Scientist: This site mixes basic side chains, exposed backbone and hydrophobic groups, so a binder has to satisfy charges and hydrogen bonds while covering greasy surface. The target is a nucleotidyltransferase domain-containing protein from Vulcanisaeta, and the binder is an antibody Fv.

The target sequence is: MLREFPWRDYGVVFAVLYGSRAWGGVVKGDWDIAVYLEDVERDADLQYALARFLGVRDEDVDLPVLNNYESIPCTLIISALGRGKLLYARDFNEYSTWILC

The starting design is: VH: QVQLVQSGAEVKKPGSSVKVSCKASGGSISKSLISWVRQAPGQGLEWMGGIISIYGYTNYAQKFQGRVTITADESTSTAYMELSSLRSEDTAVYYCARLEIETDGEGGMMLSEIDIWGQGTTVTVSS VL: QSALTQPASVSASPGQSITISCTGTSSDIGGYYPYSWYQQHPGKAPKLLIFDDSFRASGVSHRFSGSKSGNTASLTISGLQAEDEADYYCSSEDFRFIEVFGTGTKVTVL

Predicted starting complex, target first:
Amino acid sequence: MLREFPWRDYGVVFAVLYGSRAWGGVVKGDWDIAVYLEDVERDADLQYALARFLGVRDEDVDLPVLNNYESIPCTLIISALGRGKLLYARDFNEYSTWILC
Amino acid sequence: QVQLVQSGAEVKKPGSSVKVSCKASGGSISKSLISWVRQAPGQGLEWMGGIISIYGYTNYAQKFQGRVTITADESTSTAYMELSSLRSEDTAVYYCARLEIETDGEGGMMLSEIDIWGQGTTVTVSS
Amino acid sequence: QSALTQPASVSASPGQSITISCTGTSSDIGGYYPYSWYQQHPGKAPKLLIFDDSFRASGVSHRFSGSKSGNTASLTISGLQAEDEADYYCSSEDFRFIEVFGTGTKVTVL
């Protein structure tokens, strides 16, 4: 289902589905989606679009924007994503470079 | 439509190596994640590693790191799994499985729900 | 250390419904799991039934349904038939394409 979401239309570089404990230890909803964006100001538009696509409320989608964590070592971000699942990557070479730190 | 055909059964001695092939028939492996999964007699499924050949991307289960090598030959649409330093506990059926990579038409990547398995290759390690 | 835990076996009579649980290992980090379910008949390769917790693969009977609550996924088989006698595995794949399988459940149709 999420594979059919129009990720590129929202400027998504990549998106990873993950567990909410990775980002604060609080489960707020069924959907925790970490994204890297071309434009971080699109985060609210993206969150709204995902909630509509999934048929849930905006608050049921936690959408951490990885652009905001550039000061944190990549290996710690990778560890925090845990057993997250890749949903979309606009360019796999770009993505695979990122996950290899 | 696409089928994965694996090489035949093998009987090996401890300390040797085995190389199992997995050929895609009716298609290509270039835009596929090819995974290798084994199953010892009476046991569950155990993931060993995988490859996305067009990007040269491989990853291995920690348990097999250093003993397993997964490769692909795009010209023959064939993936390979080689397991070295064989022991009796490596006796198992070895499966390859394919997950199709779909694109958004602009080079973007998404994983498909399509999941195709080879028929399995029995490897017996006996002294 | 990161097997997904399933009951070893479940049995029921034809026409009944069964549910198989799959529980991720307790972890302080990264506890969410989009689950898949596989059916394996003896001597055969596994077959995908359910992906992304609840979506049926193409050609899979609507008697199979998946759900998730917290870190526990469930596969339900309604209207149990003799052909449903098989081994069932849950799995989860991460963003680096590392996959973990559940311990497996043997379903016996009485």

Colleague: Every structure and binding outcome here is predicted, not measured. Numbering runs sequentially along each chain. Binder residues are marked heavy or light, and all others belong to the target. Each variant is built on the best design so far, the incumbent, and compared with it.

Scientist: What would you expect from changing heavy serine 112 to aspartate?

Colleague: Expect roughly unchanged binding. In CDR-H3, heavy Ser112 only grazes Arg3, whereas aspartate rests against it and forms a salt bridge. Light Ile29 picks up Ser79, but heavy Tyr57 loses Ile99. The new charge pair brings no net predicted benefit, so the starting design stays.

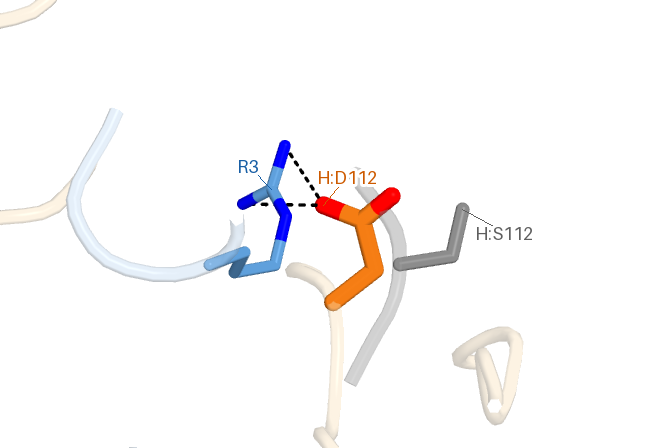
Heavy serine 112 to aspartate beside target Arg3, with the old side chain gray, the new one orange and target residues blue. Here and below, any dashes link polar atoms that lie close in one sampled model; some don't hold up in repeat predictions, and the text doesn't count them.

Scientist: What happens to affinity with light glycine 31 to aspartate?

Colleague: Predicted affinity rises. Light Gly31, in CDR-L1, has no steady contact, and aspartate just brushes Gly19, while light Pro34 loses Leu17. Those contacts hardly explain the gain, though an acid may suit this arginine-rich region. This variant becomes the incumbent.

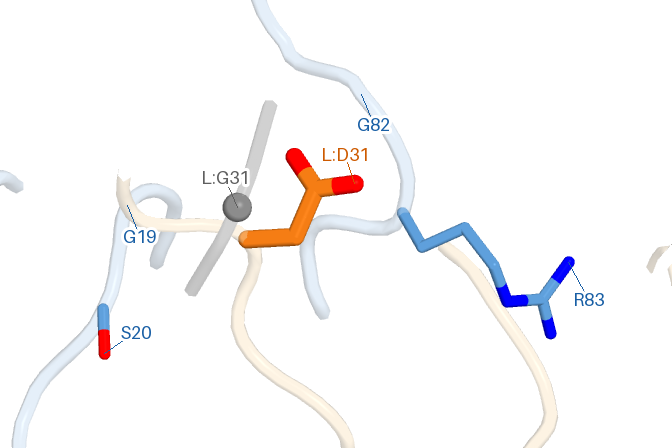
Light glycine 31 to aspartate, with target Gly19, Ser20, Gly82 and Arg83.

Scientist: Is light aspartate 94 to histidine a gain, a loss or neutral?

Colleague: A large predicted loss. Light Asp94, in CDR-L3, lies against Arg83 and forms a salt bridge with it. With histidine, no reliable pose emerges, so there are no new contacts to read. Presumably a mostly neutral ring cannot replace the carboxylate's attraction to arginine.

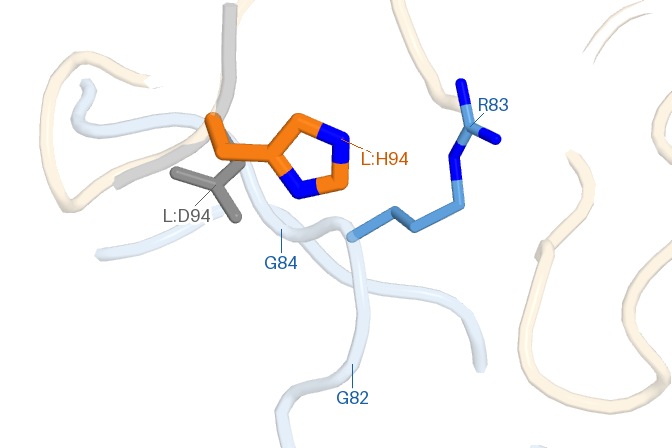
Light aspartate 94 to histidine, with target Gly82, Arg83 and Gly84.

Scientist: Is binding impaired by light proline 34 to aspartate?

Colleague: Not at all; it is predicted to be greatly enhanced. Both side chains sit against Lys85, but the neighbors in CDR-L1 do more: light Tyr32 gains Arg83, and light Tyr33 gains Leu17 and Gly84. Removing proline may let the loop settle, and an acid should suit the nearby lysine, although no salt bridge appears there. Heavy Asp104 gives up its salt bridge to Arg8 and its hold on Tyr88. The new incumbent carries both light Asp31 and light Asp34.

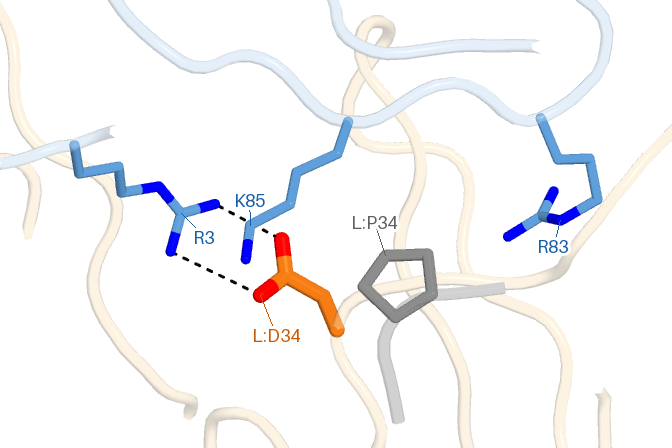
Light proline 34 to aspartate, with target Arg3, Arg83 and Lys85.

Scientist: Does light phenylalanine 95 to isoleucine leave binding better or worse than the incumbent's?

Colleague: Far worse, as modelled. This CDR-L3 ring nestles among Val16, Ile78, Leu81, Gly84, Leu86 and Ile99. Isoleucine keeps the backbone hydrogen bonds to Gly84 and Tyr95 and touches Gly82 and Lys85, but loses Ile78, Leu86 and Ile99. Light Ser92 and light Asp94 also lose their bonds to Arg83, while heavy Asp104 recovers its partners. The smaller, branched side chain apparently cannot fill the pocket.

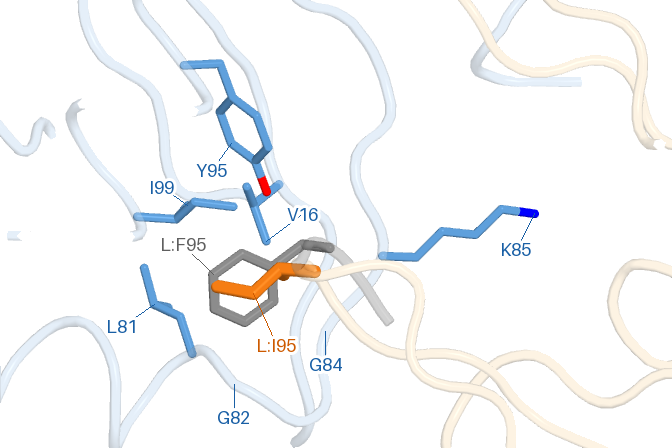
Light phenylalanine 95 to isoleucine, with target Val16, Leu81, Gly82, Gly84, Lys85, Tyr95 and Ile99.

Scientist: Frankly, is light arginine 96 to phenylalanine bad news?

Colleague: Yes, predicted binding suffers badly. Light Arg96 touches Ile99 and sits near the like charge of Arg83. Phenylalanine removes that repulsion and adds Ile78 and Leu100, while heavy Glu102 and heavy Asp104 gain salt bridges. But in CDR-H2, heavy Tyr55 loses Asn93, and heavy Tyr57 loses Ile99 and Leu100. The new ring may compete for a helix that the heavy chain already covers.

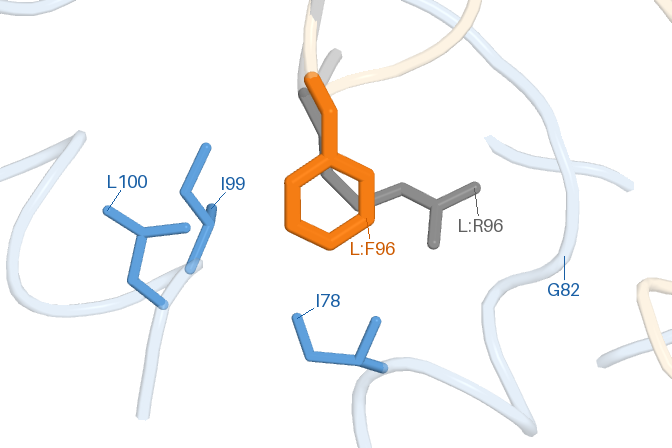
Light arginine 96 to phenylalanine, with target Ile78, Gly82, Ile99 and Leu100.

Scientist: What should I expect from light aspartate 53 to valine?

Colleague: Weaker binding, likely. Neither residue makes steady target contact from this CDR-L2 position, though light Tyr33 loses Gly84. The contacts leave the cause unclear; the acid may support the neighboring loop or complement the basic surface from a distance.

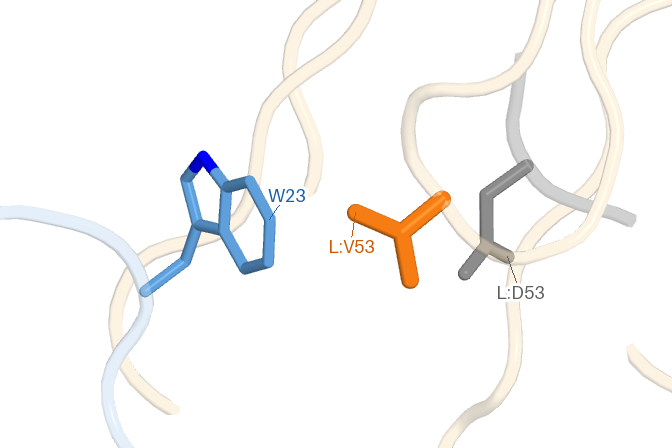
Light aspartate 53 to valine, with target Trp23.

Scientist: How does affinity respond to light tyrosine 33 to alanine?

Colleague: Computed affinity falls. Light Tyr33 covers Leu17, Gly84 and Lys85 and hydrogen bonds to the backbone of Gly19. Alanine keeps only Leu17 and Gly84, which suggests that the ring's reach and its hydroxyl matter. Heavy Asp104 regains Arg8 and Tyr88, and heavy Gly108 bonds to Arg90, without making up the difference.

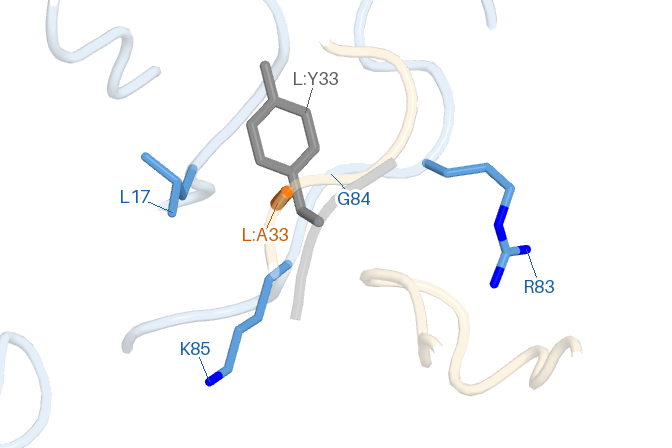
Light tyrosine 33 to alanine, with the old binder laid onto the new pose and target Leu17, Arg83, Gly84 and Lys85 drawn.

Scientist: How would you label heavy serine 112 to glycine?

Colleague: Neutral, by prediction. In the incumbent, heavy Ser112 has no steady contact, and glycine has none either. Light Tyr33 adds a contact with Tyr18, to no clear effect. Since aspartate is also tolerated, this position seems to contribute little. Serine stays.

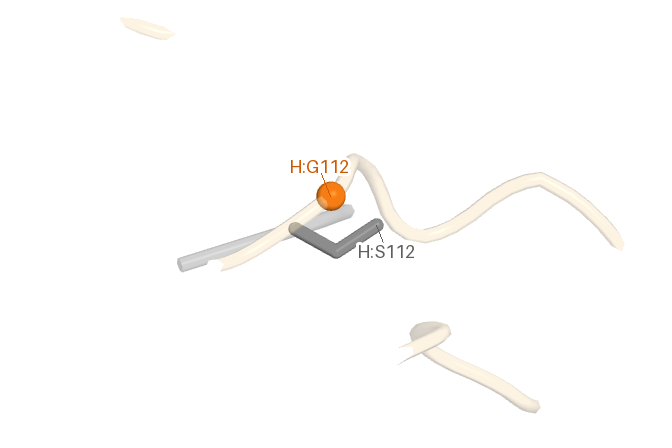
Heavy serine 112 to glycine, with no target residue close enough to draw.

Scientist: Does light phenylalanine 55 to glutamate impair binding?

Colleague: No, it is predicted to be preserved. Light Phe55, in CDR-L2, touches Met1 in the starting design but has no steady partner in the incumbent, and glutamate finds none. Light Tyr33 gains contact with Tyr18, including a hydrogen bond to its backbone. Extra negative charge evidently does not help everywhere, and the change is not kept.

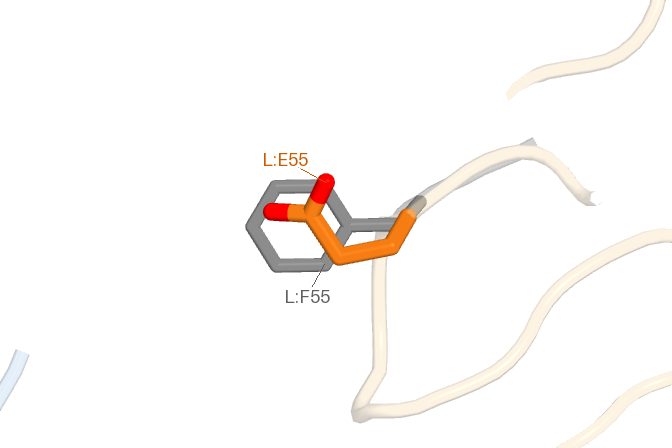
Light phenylalanine 55 to glutamate, with no target residue near enough to show.

Scientist: Is light aspartate 94 to phenylalanine better or worse than the incumbent?

Colleague: Much worse, in the prediction. The ring still lies against Arg83, but the salt bridge is gone and the binder shifts. Light Ser92 loses its backbone hydrogen bond to Arg83, light Tyr33 loses Gly84, and heavy Tyr57 loses Ser96. Together with the histidine result, this points to a need for a small, negatively charged side chain.

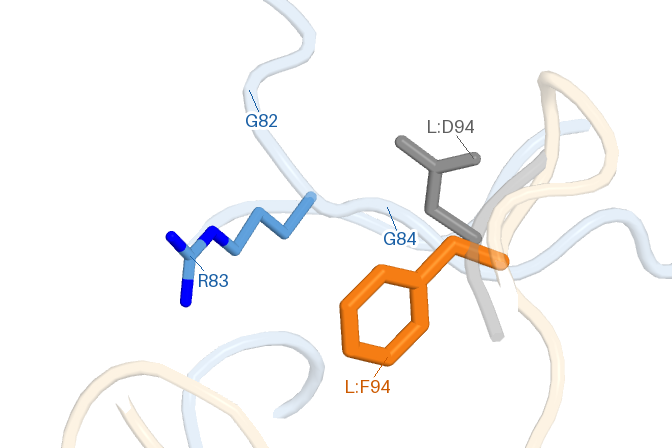
Light aspartate 94 to phenylalanine, with target Gly82, Arg83 and Gly84.

Scientist: Is light aspartate 31 to asparagine bad news for binding?

Colleague: Yes, modelled binding suffers. In the current incumbent, light Asp31 rests on Ser20 and hydrogen bonds to the backbone of Arg21. Asparagine merely skims Gly19, Ser20, Arg21 and Arg83. The two side chains are nearly the same size, so the carboxylate, a stronger hydrogen bond acceptor, probably explains the advantage over both asparagine and glycine.

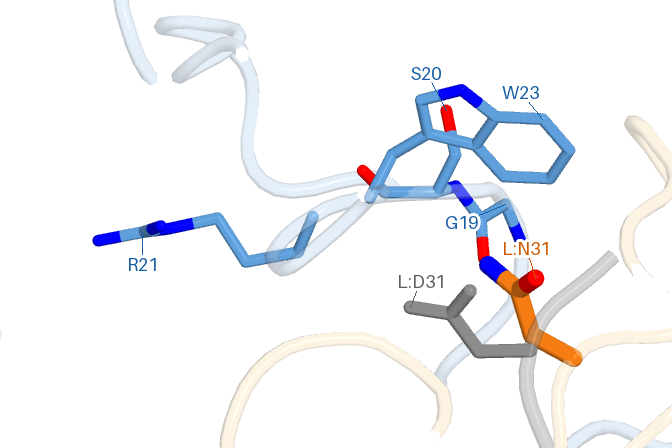
Light aspartate 31 to asparagine, with target Gly19, Ser20, Arg21 and Trp23.

Scientist: What would you expect with light tyrosine 33 to tryptophan?

Colleague: Expect weaker binding, probably. Tryptophan retains Leu17, Gly84 and Lys85 and spreads onto Tyr18, Gly19 and Arg21, but lacks the hydrogen bond to the Gly19 backbone. Alanine lacks it too, so a well-placed hydroxyl seems to be worth more than extra surface.

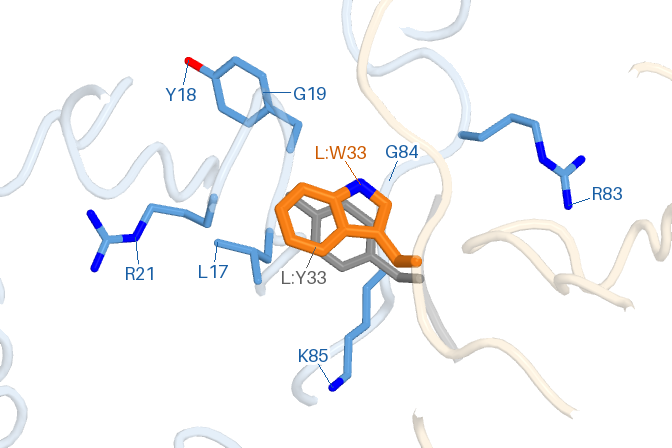
Light tyrosine 33 to tryptophan, with target Leu17, Tyr18, Gly19, Arg21, Arg83, Gly84 and Lys85.

Scientist: What happens to affinity when light phenylalanine 95 changes to glutamate?

Colleague: Predicted affinity falls sharply. Glutamate keeps the backbone bonds and adds a hydrogen bond to Gly84, but loses Val16, Ile78 and Leu81. The binder moves, with heavy Tyr55 leaving Asn93 and heavy Tyr57 leaving Ile99 and Leu100. Bonds gained by heavy Asp104 and light Gly30 do not compensate. Like isoleucine, glutamate appears to underfill the pocket, and it also brings charge into greasy surroundings.

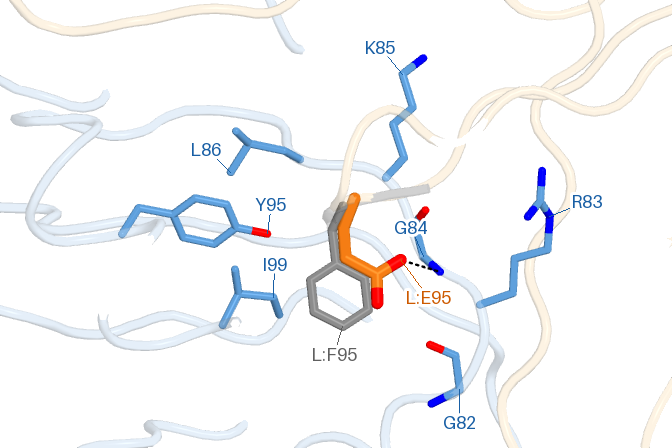
Light phenylalanine 95 to glutamate, with target Gly82, Arg83, Gly84, Lys85, Leu86, Tyr95 and Ile99.

Scientist: Would you call light isoleucine 98 to leucine a gain, a loss or neutral?

Colleague: Neutral, as computed. This CDR-L3 residue hydrogen bonds to Arg83 through its own backbone, which leucine does equally well, so side chain shape probably matters little between the two. Light Arg96 gains Ile78 and a bond to the Gly82 backbone, without clear benefit. The incumbent stands.

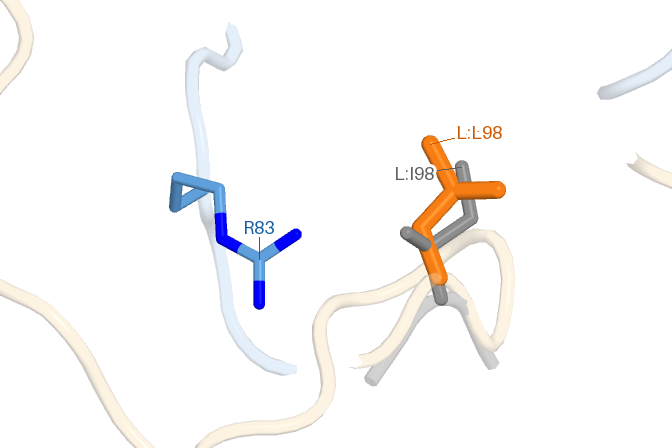
Light isoleucine 98 to leucine, with target Arg83.

Scientist: Is binding impaired by heavy isoleucine 52 to serine?

Colleague: Yes, the prediction is that it is impaired. Heavy Ile52, in CDR-H2, presses on Phe92, which serine hardly reaches. Light Tyr33 also loses Leu17 and Lys85. A small polar group is presumably poor cover for that aromatic ring.

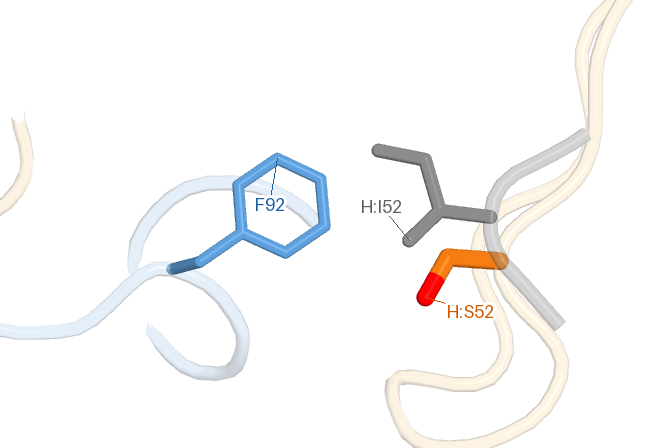
Heavy isoleucine 52 to serine, with target Phe92.

Scientist: Does light isoleucine 29 to valine leave binding better or worse?

Colleague: Neither; predicted binding looks about equal. Light Ile29, in CDR-L1, touches Gly82 and Arg83, and the shorter valine keeps only Gly82. That lost contact may be dispensable because several other residues surround Arg83. Isoleucine stays.

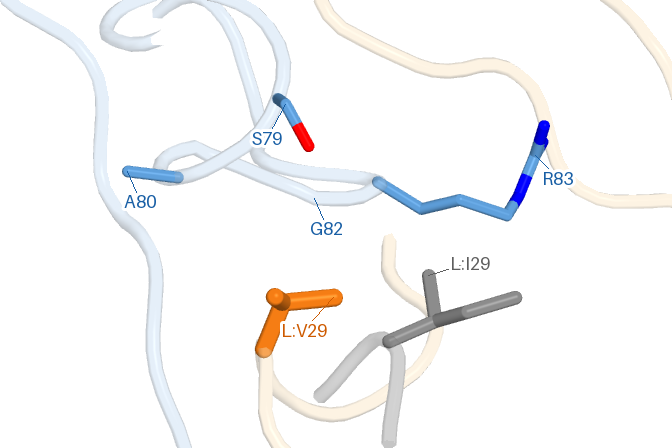
Light isoleucine 29 to valine, with target Ser79, Ala80, Gly82 and Arg83.

Scientist: Which design comes out best overall?

Colleague: The one combining light glycine 31 to aspartate with light proline 34 to aspartate. It is predicted to bind far better than the starting design, with a confidently modelled interface.

Its sequence is: VH: QVQLVQSGAEVKKPGSSVKVSCKASGGSISKSLISWVRQAPGQGLEWMGGIISIYGYTNYAQKFQGRVTITADESTSTAYMELSSLRSEDTAVYYCARLEIETDGEGGMMLSEIDIWGQGTTVTVSS VL: QSALTQPASVSASPGQSITISCTGTSSDIGDYYDYSWYQQHPGKAPKLLIFDDSFRASGVSHRFSGSKSGNTASLTISGLQAEDEADYYCSSEDFRFIEVFGTGTKVTVL

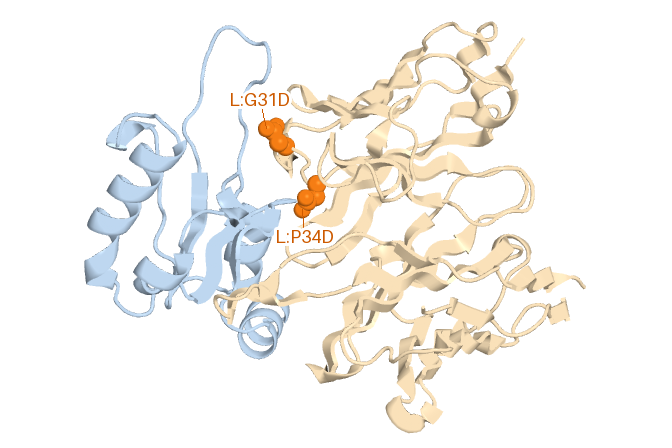
The whole final complex, with the target pale blue, the binder pale orange and the side chains that differ from the start as orange spheres.

Scientist: So what does this target want from a binder?

Colleague: The predictions favor an aromatic anchor with precise polar partners beside it. In CDR-L3, that means light Phe95 filling the hydrophobic pocket and light Asp94 pairing with Arg83. They also favor light Arg96 over phenylalanine, perhaps because it leaves room for heavy Tyr57 on the helix. In CDR-L1, they favor light Asp31 and light Tyr33 bonding to the backbone of the Gly19 to Arg21 loop, and light Asp34 beside Lys85. Phe92 is best served by a hydrophobic partner such as heavy Ile52.

They argue against shrinking or charging the anchor, removing the acids at light 31, 53 or 94, and replacing light Tyr33 with alanine or tryptophan. The substitutions tried at heavy 112 and light 29, 55 and 98 make little difference. Avoid judging a change by added contacts alone: heavy Asp104 regains its salt bridge in several variants that are predicted to bind worse.